# Editing a minibinder against an Acinetobacter OmpA-like domain

The target, from an OmpA-like domain-containing protein of an unclassified Acinetobacter: MIPVNFRLNTQFSLNQAEQQIIDAVLKNRIIEFESGSAILAASGVQILDEMAVVLKRVRGKKVKILGHTDSSGDADKNIILSQQRADAVKTYLIHKNIPAESLSTEGLGSNKPVADNTTSEGRKKNRRIEFEVL

The starting minibinder, 73 residues long: SFEVDFRENFEEYADEVISLVMQVAEKYGGNKKKLAKIMVRIFNIMDEIDEGGDREKLAKKAIRILKKALAEQ

Here is the predicted structure of the unmutated complex.
Amino acid sequence: MIPVNFRLNTQFSLNQAEQQIIDAVLKNRIIEFESGSAILAASGVQILDEMAVVLKRVRGKKVKILGHTDSSGDADKNIILSQQRADAVKTYLIHKNIPAESLSTEGLGSNKPVADNTTSEGRKKNRRIEFEVL
Amino acid sequence: SFEVDFRENFEEYADEVISLVMQVAEKYGGNKKKLAKIMVRIFNIMDEIDEGGDREKLAKKAIRILKKALAEQ
């Protein structure tokens, strides 16, 4: 059945809506961990509870969980830490009944900054978790 | 995908719900807090349908929420 009055918007599709809605629920918030670890802080748990409501609806697709650090410290250790944090997020979401097979993880360390690593504000923005619908 | 889930949940109302969701996502693309609030309400309605709630009543509730969001300034 063809939807009545549906207009194709070349900048927007239902697939783009999925990613946009996932991004909106995150609201540029920082999923916090206890210092130097992959242990989720209470605020990070609260954000992930909201994310689980959305993520259970992305059926038939996979979601990649991307871990990032700022540029401080050892680059190799940052890859490991960011991977461990992405894995902790995955483990929590599985506990919230998101199918394990729909989730993958990648630790990117400091390789993909979104802000200035020379400022405290920029480093905070770089210490983030992202979700990508594949 | 959202589309598969929406079609199973809303059945004959799915085309209208999907159309309204796309319009809401376009209108509130720059307001993540508002978009998230609207969509979480819609997903909670879908949970109620999954749990055996009245599909017709709940689908109409979802449409009403989406239309109200489109009518706001």

The site is mostly helical, with a hydrophobic surface around target I21 and V54 beside a basic patch of K56, R57 and R59. Binder F2 and F43 cover the hydrophobic surface, while binder D5, E8, D47 and D50 form salt bridges with the patch.

All structures and outcomes here are computed predictions, not measurements. Each step edits the best design so far, called the parent sequence.

## Step 1: E26S+A36M

Is E26S+A36M harmful or helpful?

Prediction: Harmful, apparently, so the parent sequence stays. Methionine keeps alanine's contacts with target A24 and V25 and reaches K27, while serine drops a faint contact with target F12. Binder A25 and K32 lose hydrogen bonds to target Q20 and N28, which may outweigh the gains.

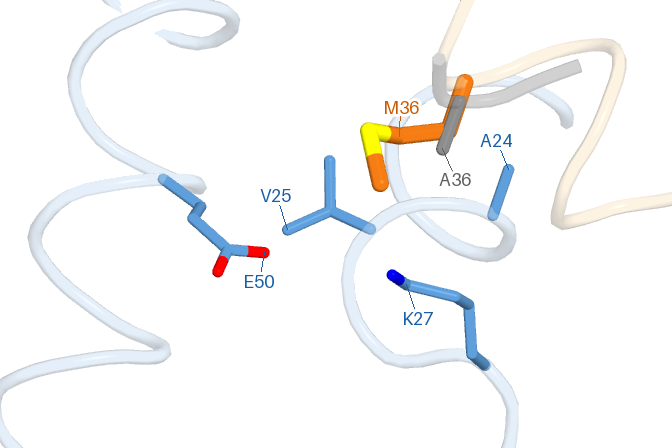
A36M, with the old side chain gray, the new one orange, and target A24, V25, K27 and E50 blue. Only one of the repeated predictions is pictured each time, with dashes for its possible hydrogen bonds; the discussion ignores those that don't recur across predictions.

## Step 2: F2I+F43Y

Is F2I+F43Y expected to make the binder stick better?

Prediction: No, modelled binding worsens, and neither edit is kept. F2 nestles against target E18, I21, V54, R57 and V58, whereas isoleucine reaches only target L14 and E18. Tyrosine retains the partners of binder F43, so lost packing at position 2 seems the likelier cause.

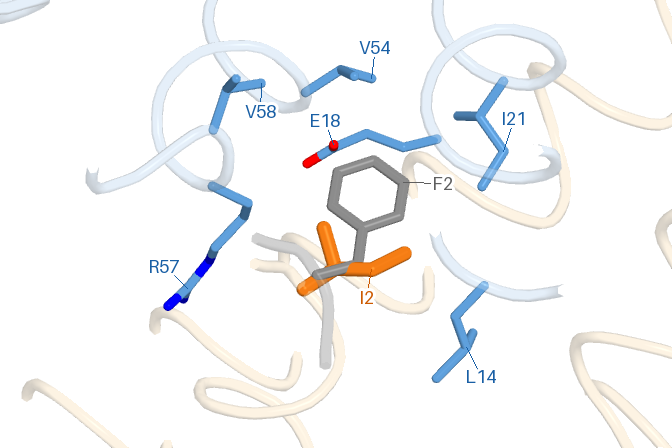
F2I among target L14, E18, I21, V54, R57 and V58.

## Step 3: E3L+V21L

How does E3L+V21L rate: helps, hurts, or neutral?

Prediction: It hurts and is dropped. In the parent sequence, E3 rests against target L14 and V21 grazes target I21. Leucines might seem suited to such hydrophobic partners, but the variant cannot be placed reliably, leaving the loss unexplained.

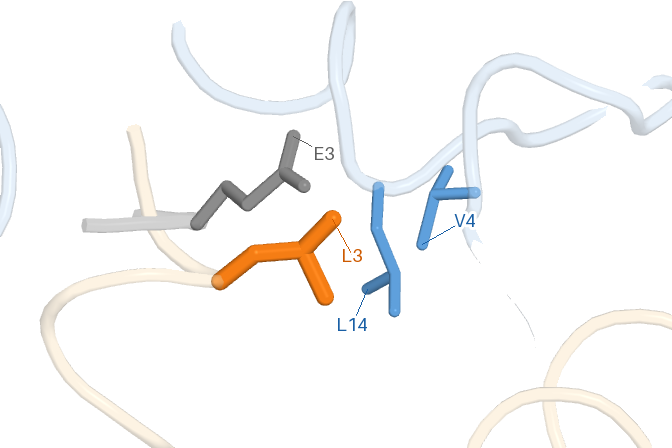
E3L beside target V4 and L14.

## Step 4: F2M+K32E

Does F2M+K32E sacrifice predicted binding strength?

Prediction: Yes, computed strength falls sharply, and the parent sequence stands. The edits replace the ring at binder position 2 with a flexible chain and reverse the charge of a lysine that hydrogen-bonds to target N28. Either could matter, and no dependable binding arrangement emerges.

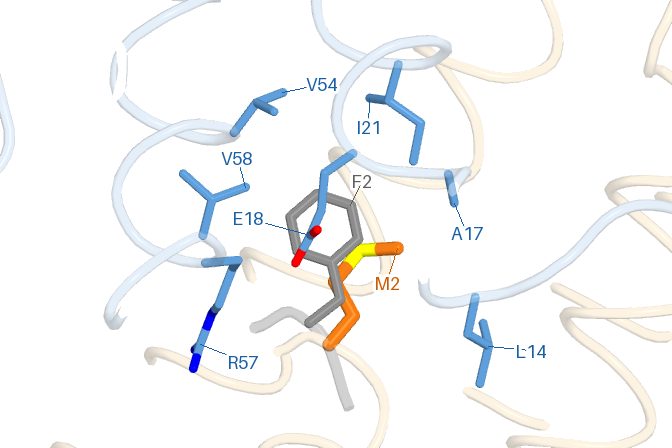
F2M among target E18, I21, V54, R57 and V58.

## Step 5: D15I+M39V

Does D15I+M39V gain or lose predicted affinity relative to the parent sequence?

Prediction: It loses a great deal and is discarded. Binder D15 only brushes target M1 and P3, while binder M39 lies against target I21. A short, branched valine may miss that residue and suit the helix less well, though the new complex is too uncertain to tell.

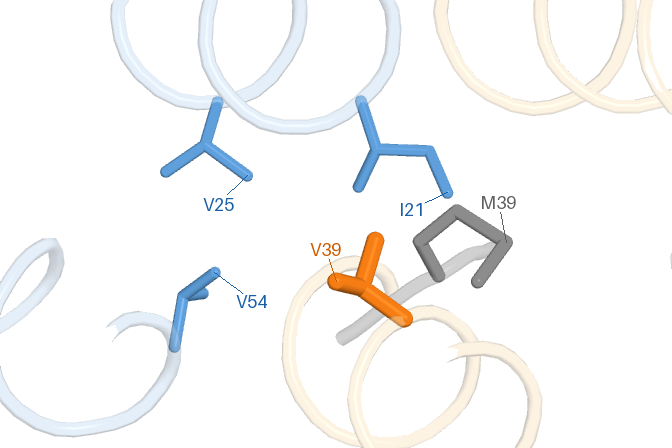
M39V near target I21, V25 and V54.

## Step 6: Y28R+F43Y

Is Y28R+F43Y harmful or helpful?

Prediction: Very harmful, apparently, and neither edit stays. Binder Y28 skims target Q20, and binder F43 sits against target I21, V54 and R57. The variant has no trustworthy placement. Both pairs containing F43Y fare worse, hinting that a hydroxyl is unwelcome here, but neither isolates it.

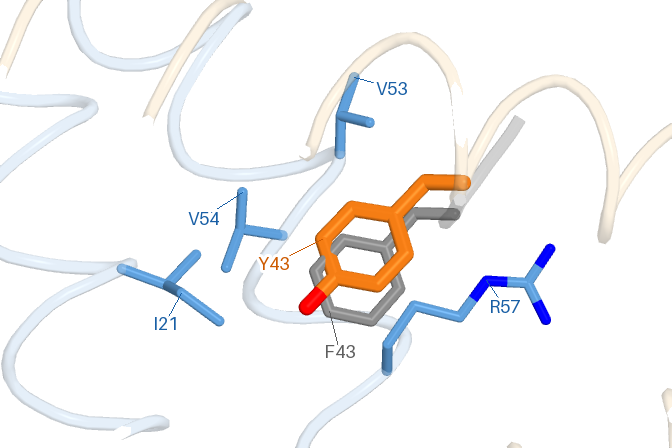
F43Y among target I21, V53, V54 and R57.

## Step 7: F2Y+D15P

Would you expect F2Y+D15P to tighten binding?

Prediction: No, modelled binding is far worse, so the parent sequence remains. Tyrosine brings a polar group to the ring beside target I21 and V54, and proline may disrupt the binder's second helix. Without a reliable structure, both explanations are conjecture.

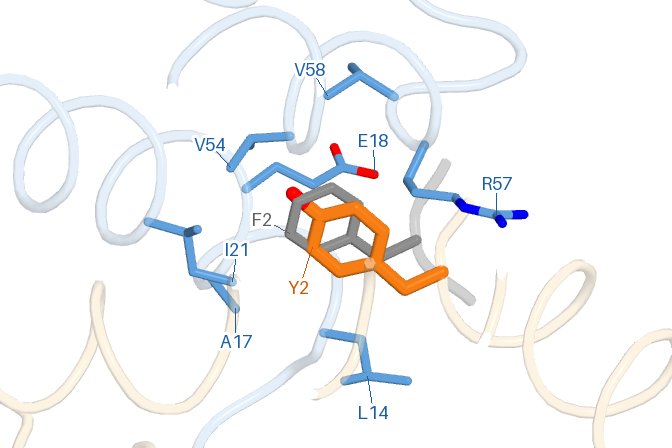
F2Y with target E18, I21, V54, R57 and V58.

## Step 8: S1T+A36I

Does S1T+A36I help, hurt, or make no difference?

Prediction: It hurts badly and is set aside. Binder S1 shares a backbone hydrogen bond with target R59, and binder A36 fits against target A24 and V25. Both replacements branch near the backbone and might crowd these contacts, but the variant's placement is unresolved.

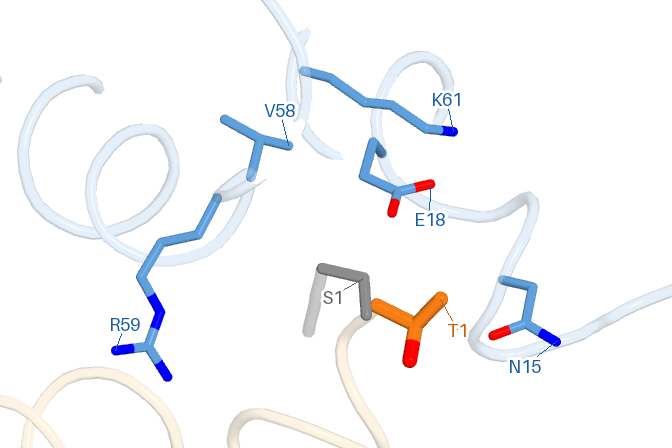
S1T near target N15, E18, V58, R59 and K61.

## Step 9: E8Q+M39L

Does E8Q+M39L give up modelled binding strength?

Prediction: Yes, expected strength drops, and the edits are not kept. Neutral glutamine loses the salt bridge from binder E8 to target R59. The binder docks differently, with position 39 meeting target L14 instead of I21, suggesting that one or both original residues help set its orientation.

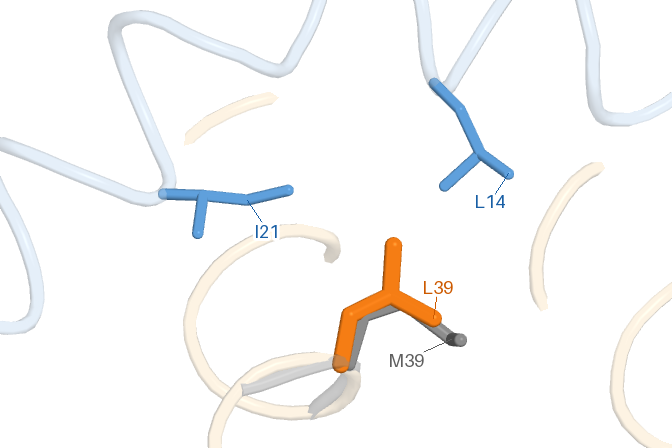
M39L with target L14 and I21, the old binder overlaid on the new pose.

## Step 10: S1T+D47I

Does predicted affinity rise or fall with S1T+D47I?

Prediction: It falls, leaving the parent sequence unchanged. Isoleucine trades aspartate's salt bridges to target K56 and R57 for contact with V53, plausibly a poor exchange beside so much positive charge. Position 1 also loses its backbone hydrogen bond with target R59.

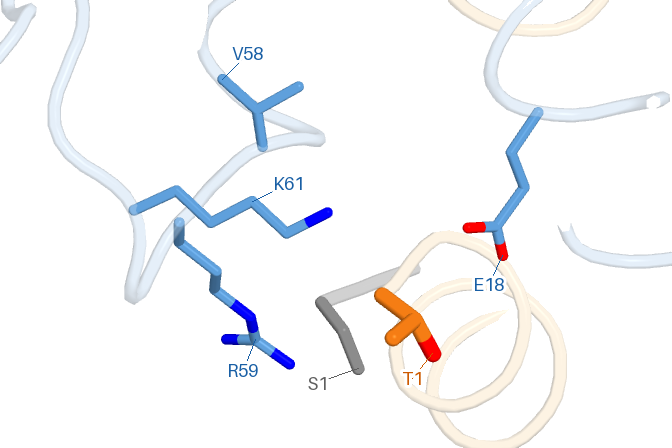
S1T beside target E18, V58, R59 and K61.

## Step 11: D15E+D50H

Is D15E+D50H harmful or helpful?

Prediction: Harmful, apparently, so both edits go. Neither new residue touches the target consistently. Binder D15 is marginal to begin with, but D50 pairs with target R57, and losing that salt bridge to a mostly neutral histidine may be the larger cost.

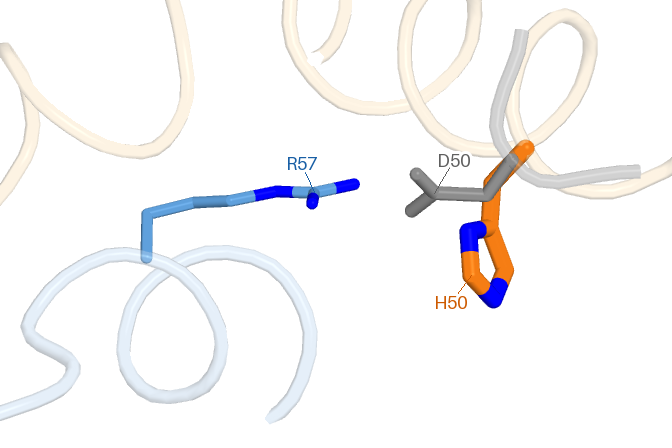
D50H beside target R57.

## Step 12: I18L+K33E

Is the binder expected to hold on better with I18L+K33E?

Prediction: Yes, computed binding improves, and this becomes the parent sequence. The edited positions lose faint contacts with target L14 and K27. Elsewhere, binder A25 gains packing against target I21 while losing its hydrogen bond to Q20, and binder F43 reaches target V53. The benefit may be indirect, through better hydrophobic seating.

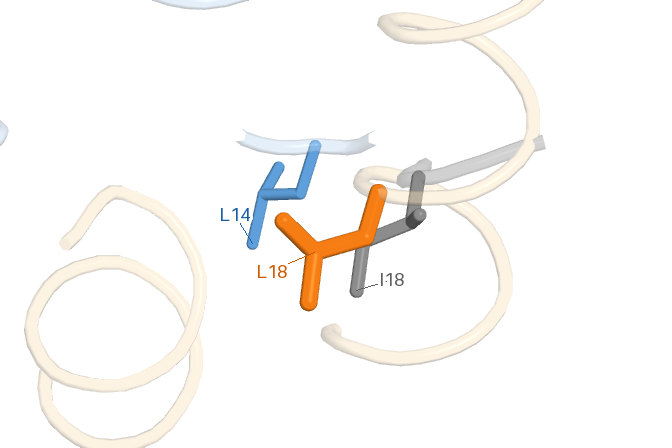
I18L beside target L14.

## Step 13: D5E+E33K

How would you rate D5E+E33K: helps, hurts, or neutral?

Prediction: It helps and is carried forward, restoring the binder's original K33. Glutamate at position 5 keeps aspartate's salt bridges with target R57 and R59, and position 33 makes no lasting contact either way. The longer acid may reach more comfortably, but the contacts show no clear gain, and binder F2 loses its backbone hydrogen bond to target E18.

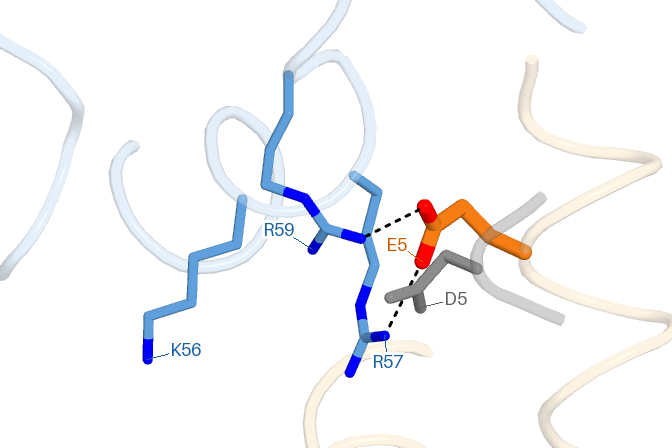
D5E near target K56, R57 and R59.

## Step 14: E5N+N9K

Does E5N+N9K cost any predicted binding strength?

Prediction: Yes, modelled strength declines, so the parent sequence holds. Asparagine hydrogen-bonds to target R57 but forfeits the salt bridges to R57 and R59. Lysine turns a glancing contact into a positive charge near target R57. Both edits probably weaken the electrostatic match.

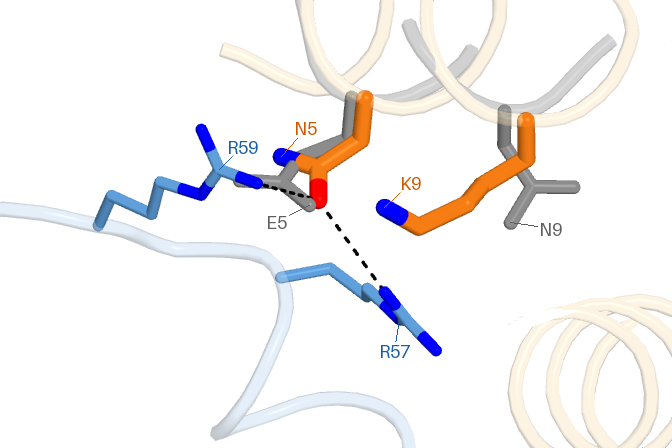
E5N+N9K near target R57 and R59.

## Step 15: A36R+N44Y

Compared with the parent sequence, does A36R+N44Y gain or lose computed affinity?

Prediction: It gains, and both edits are adopted. Tyrosine lies against target V53, which asparagine hardly reaches. Arginine keeps contact with target A24 and V25 and extends to R29, despite their like charges. Binder F2 also regains its hydrogen bond to target E18. Added packing may explain the improvement, though neither edit can be credited alone.

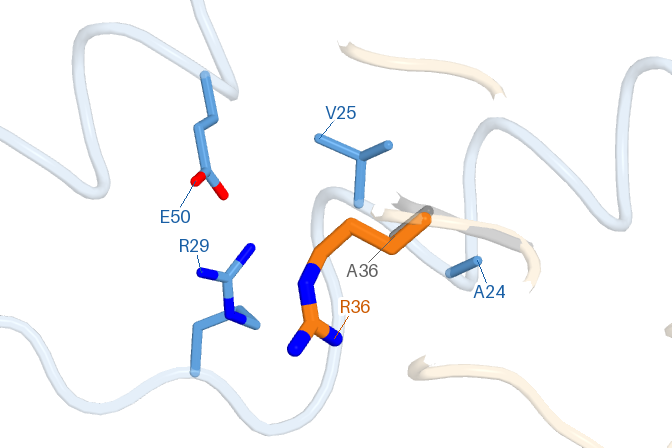
A36R among target A24, V25, R29 and E50.

## Step 16: V21T+R36E

Is V21T+R36E harmful or helpful?

Prediction: Harmful, apparently, and the parent sequence is retained. Threonine, like valine, just grazes target I21. Glutamate swaps the approach to target R29 for a salt bridge with K27, but the binder shifts. Its F2, E3 and V40 lose contact with target I22, L14 and E50 respectively, perhaps outweighing both the bridge and new backbone hydrogen bonds from binder S1.

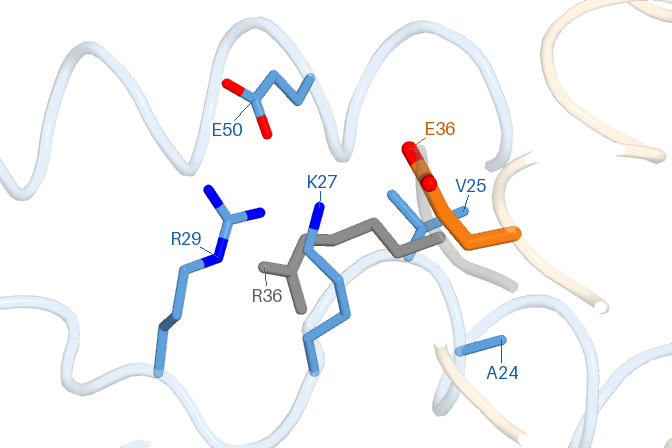
R36E among target A24, V25, K27, R29 and E50.

## What this target wants

The best design comes from step 15, carries D5E+I18L+A36R+N44Y, and is predicted to bind far better than the start: SFEVEFRENFEEYADEVLSLVMQVAEKYGGNKKKLRKIMVRIFYIMDEIDEGGDREKLAKKAIRILKKALAEQ

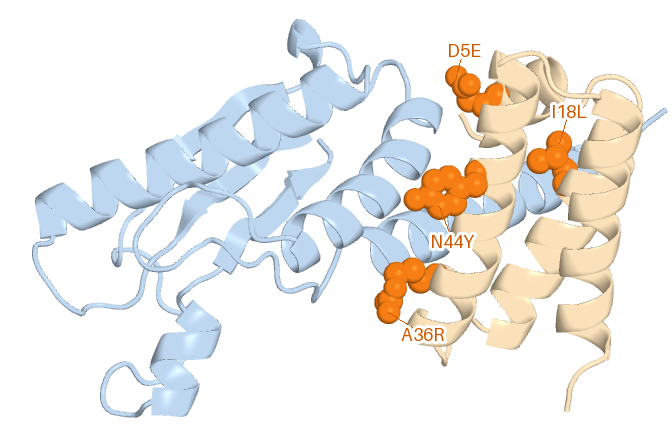
The final complex, with the target pale blue, the binder pale orange, and side chains that differ from the start as orange spheres.

The predictions favor a hydrophobic centre in this confidently modelled interface. Binder F2 and F43 supply aromatic rings against target I21 and R57, supported by binder A25, L35 and M39 around target I21. Binder M22 covers target L14, and binder Y44 covers target V53. At binder position 36, arginine is accommodated against target A24 and V25, even with R29 nearby.

They also favor acids facing target K56, R57 and R59, supplied by binder E5, E8, D47 and D50.

Because the edits come in pairs, lessons about single positions are inferences. The predictions argue against replacing binder F2, F43 or M39, neutralizing those acids, adding positive charge beside target R57, or gaining a peripheral salt bridge at the expense of packing.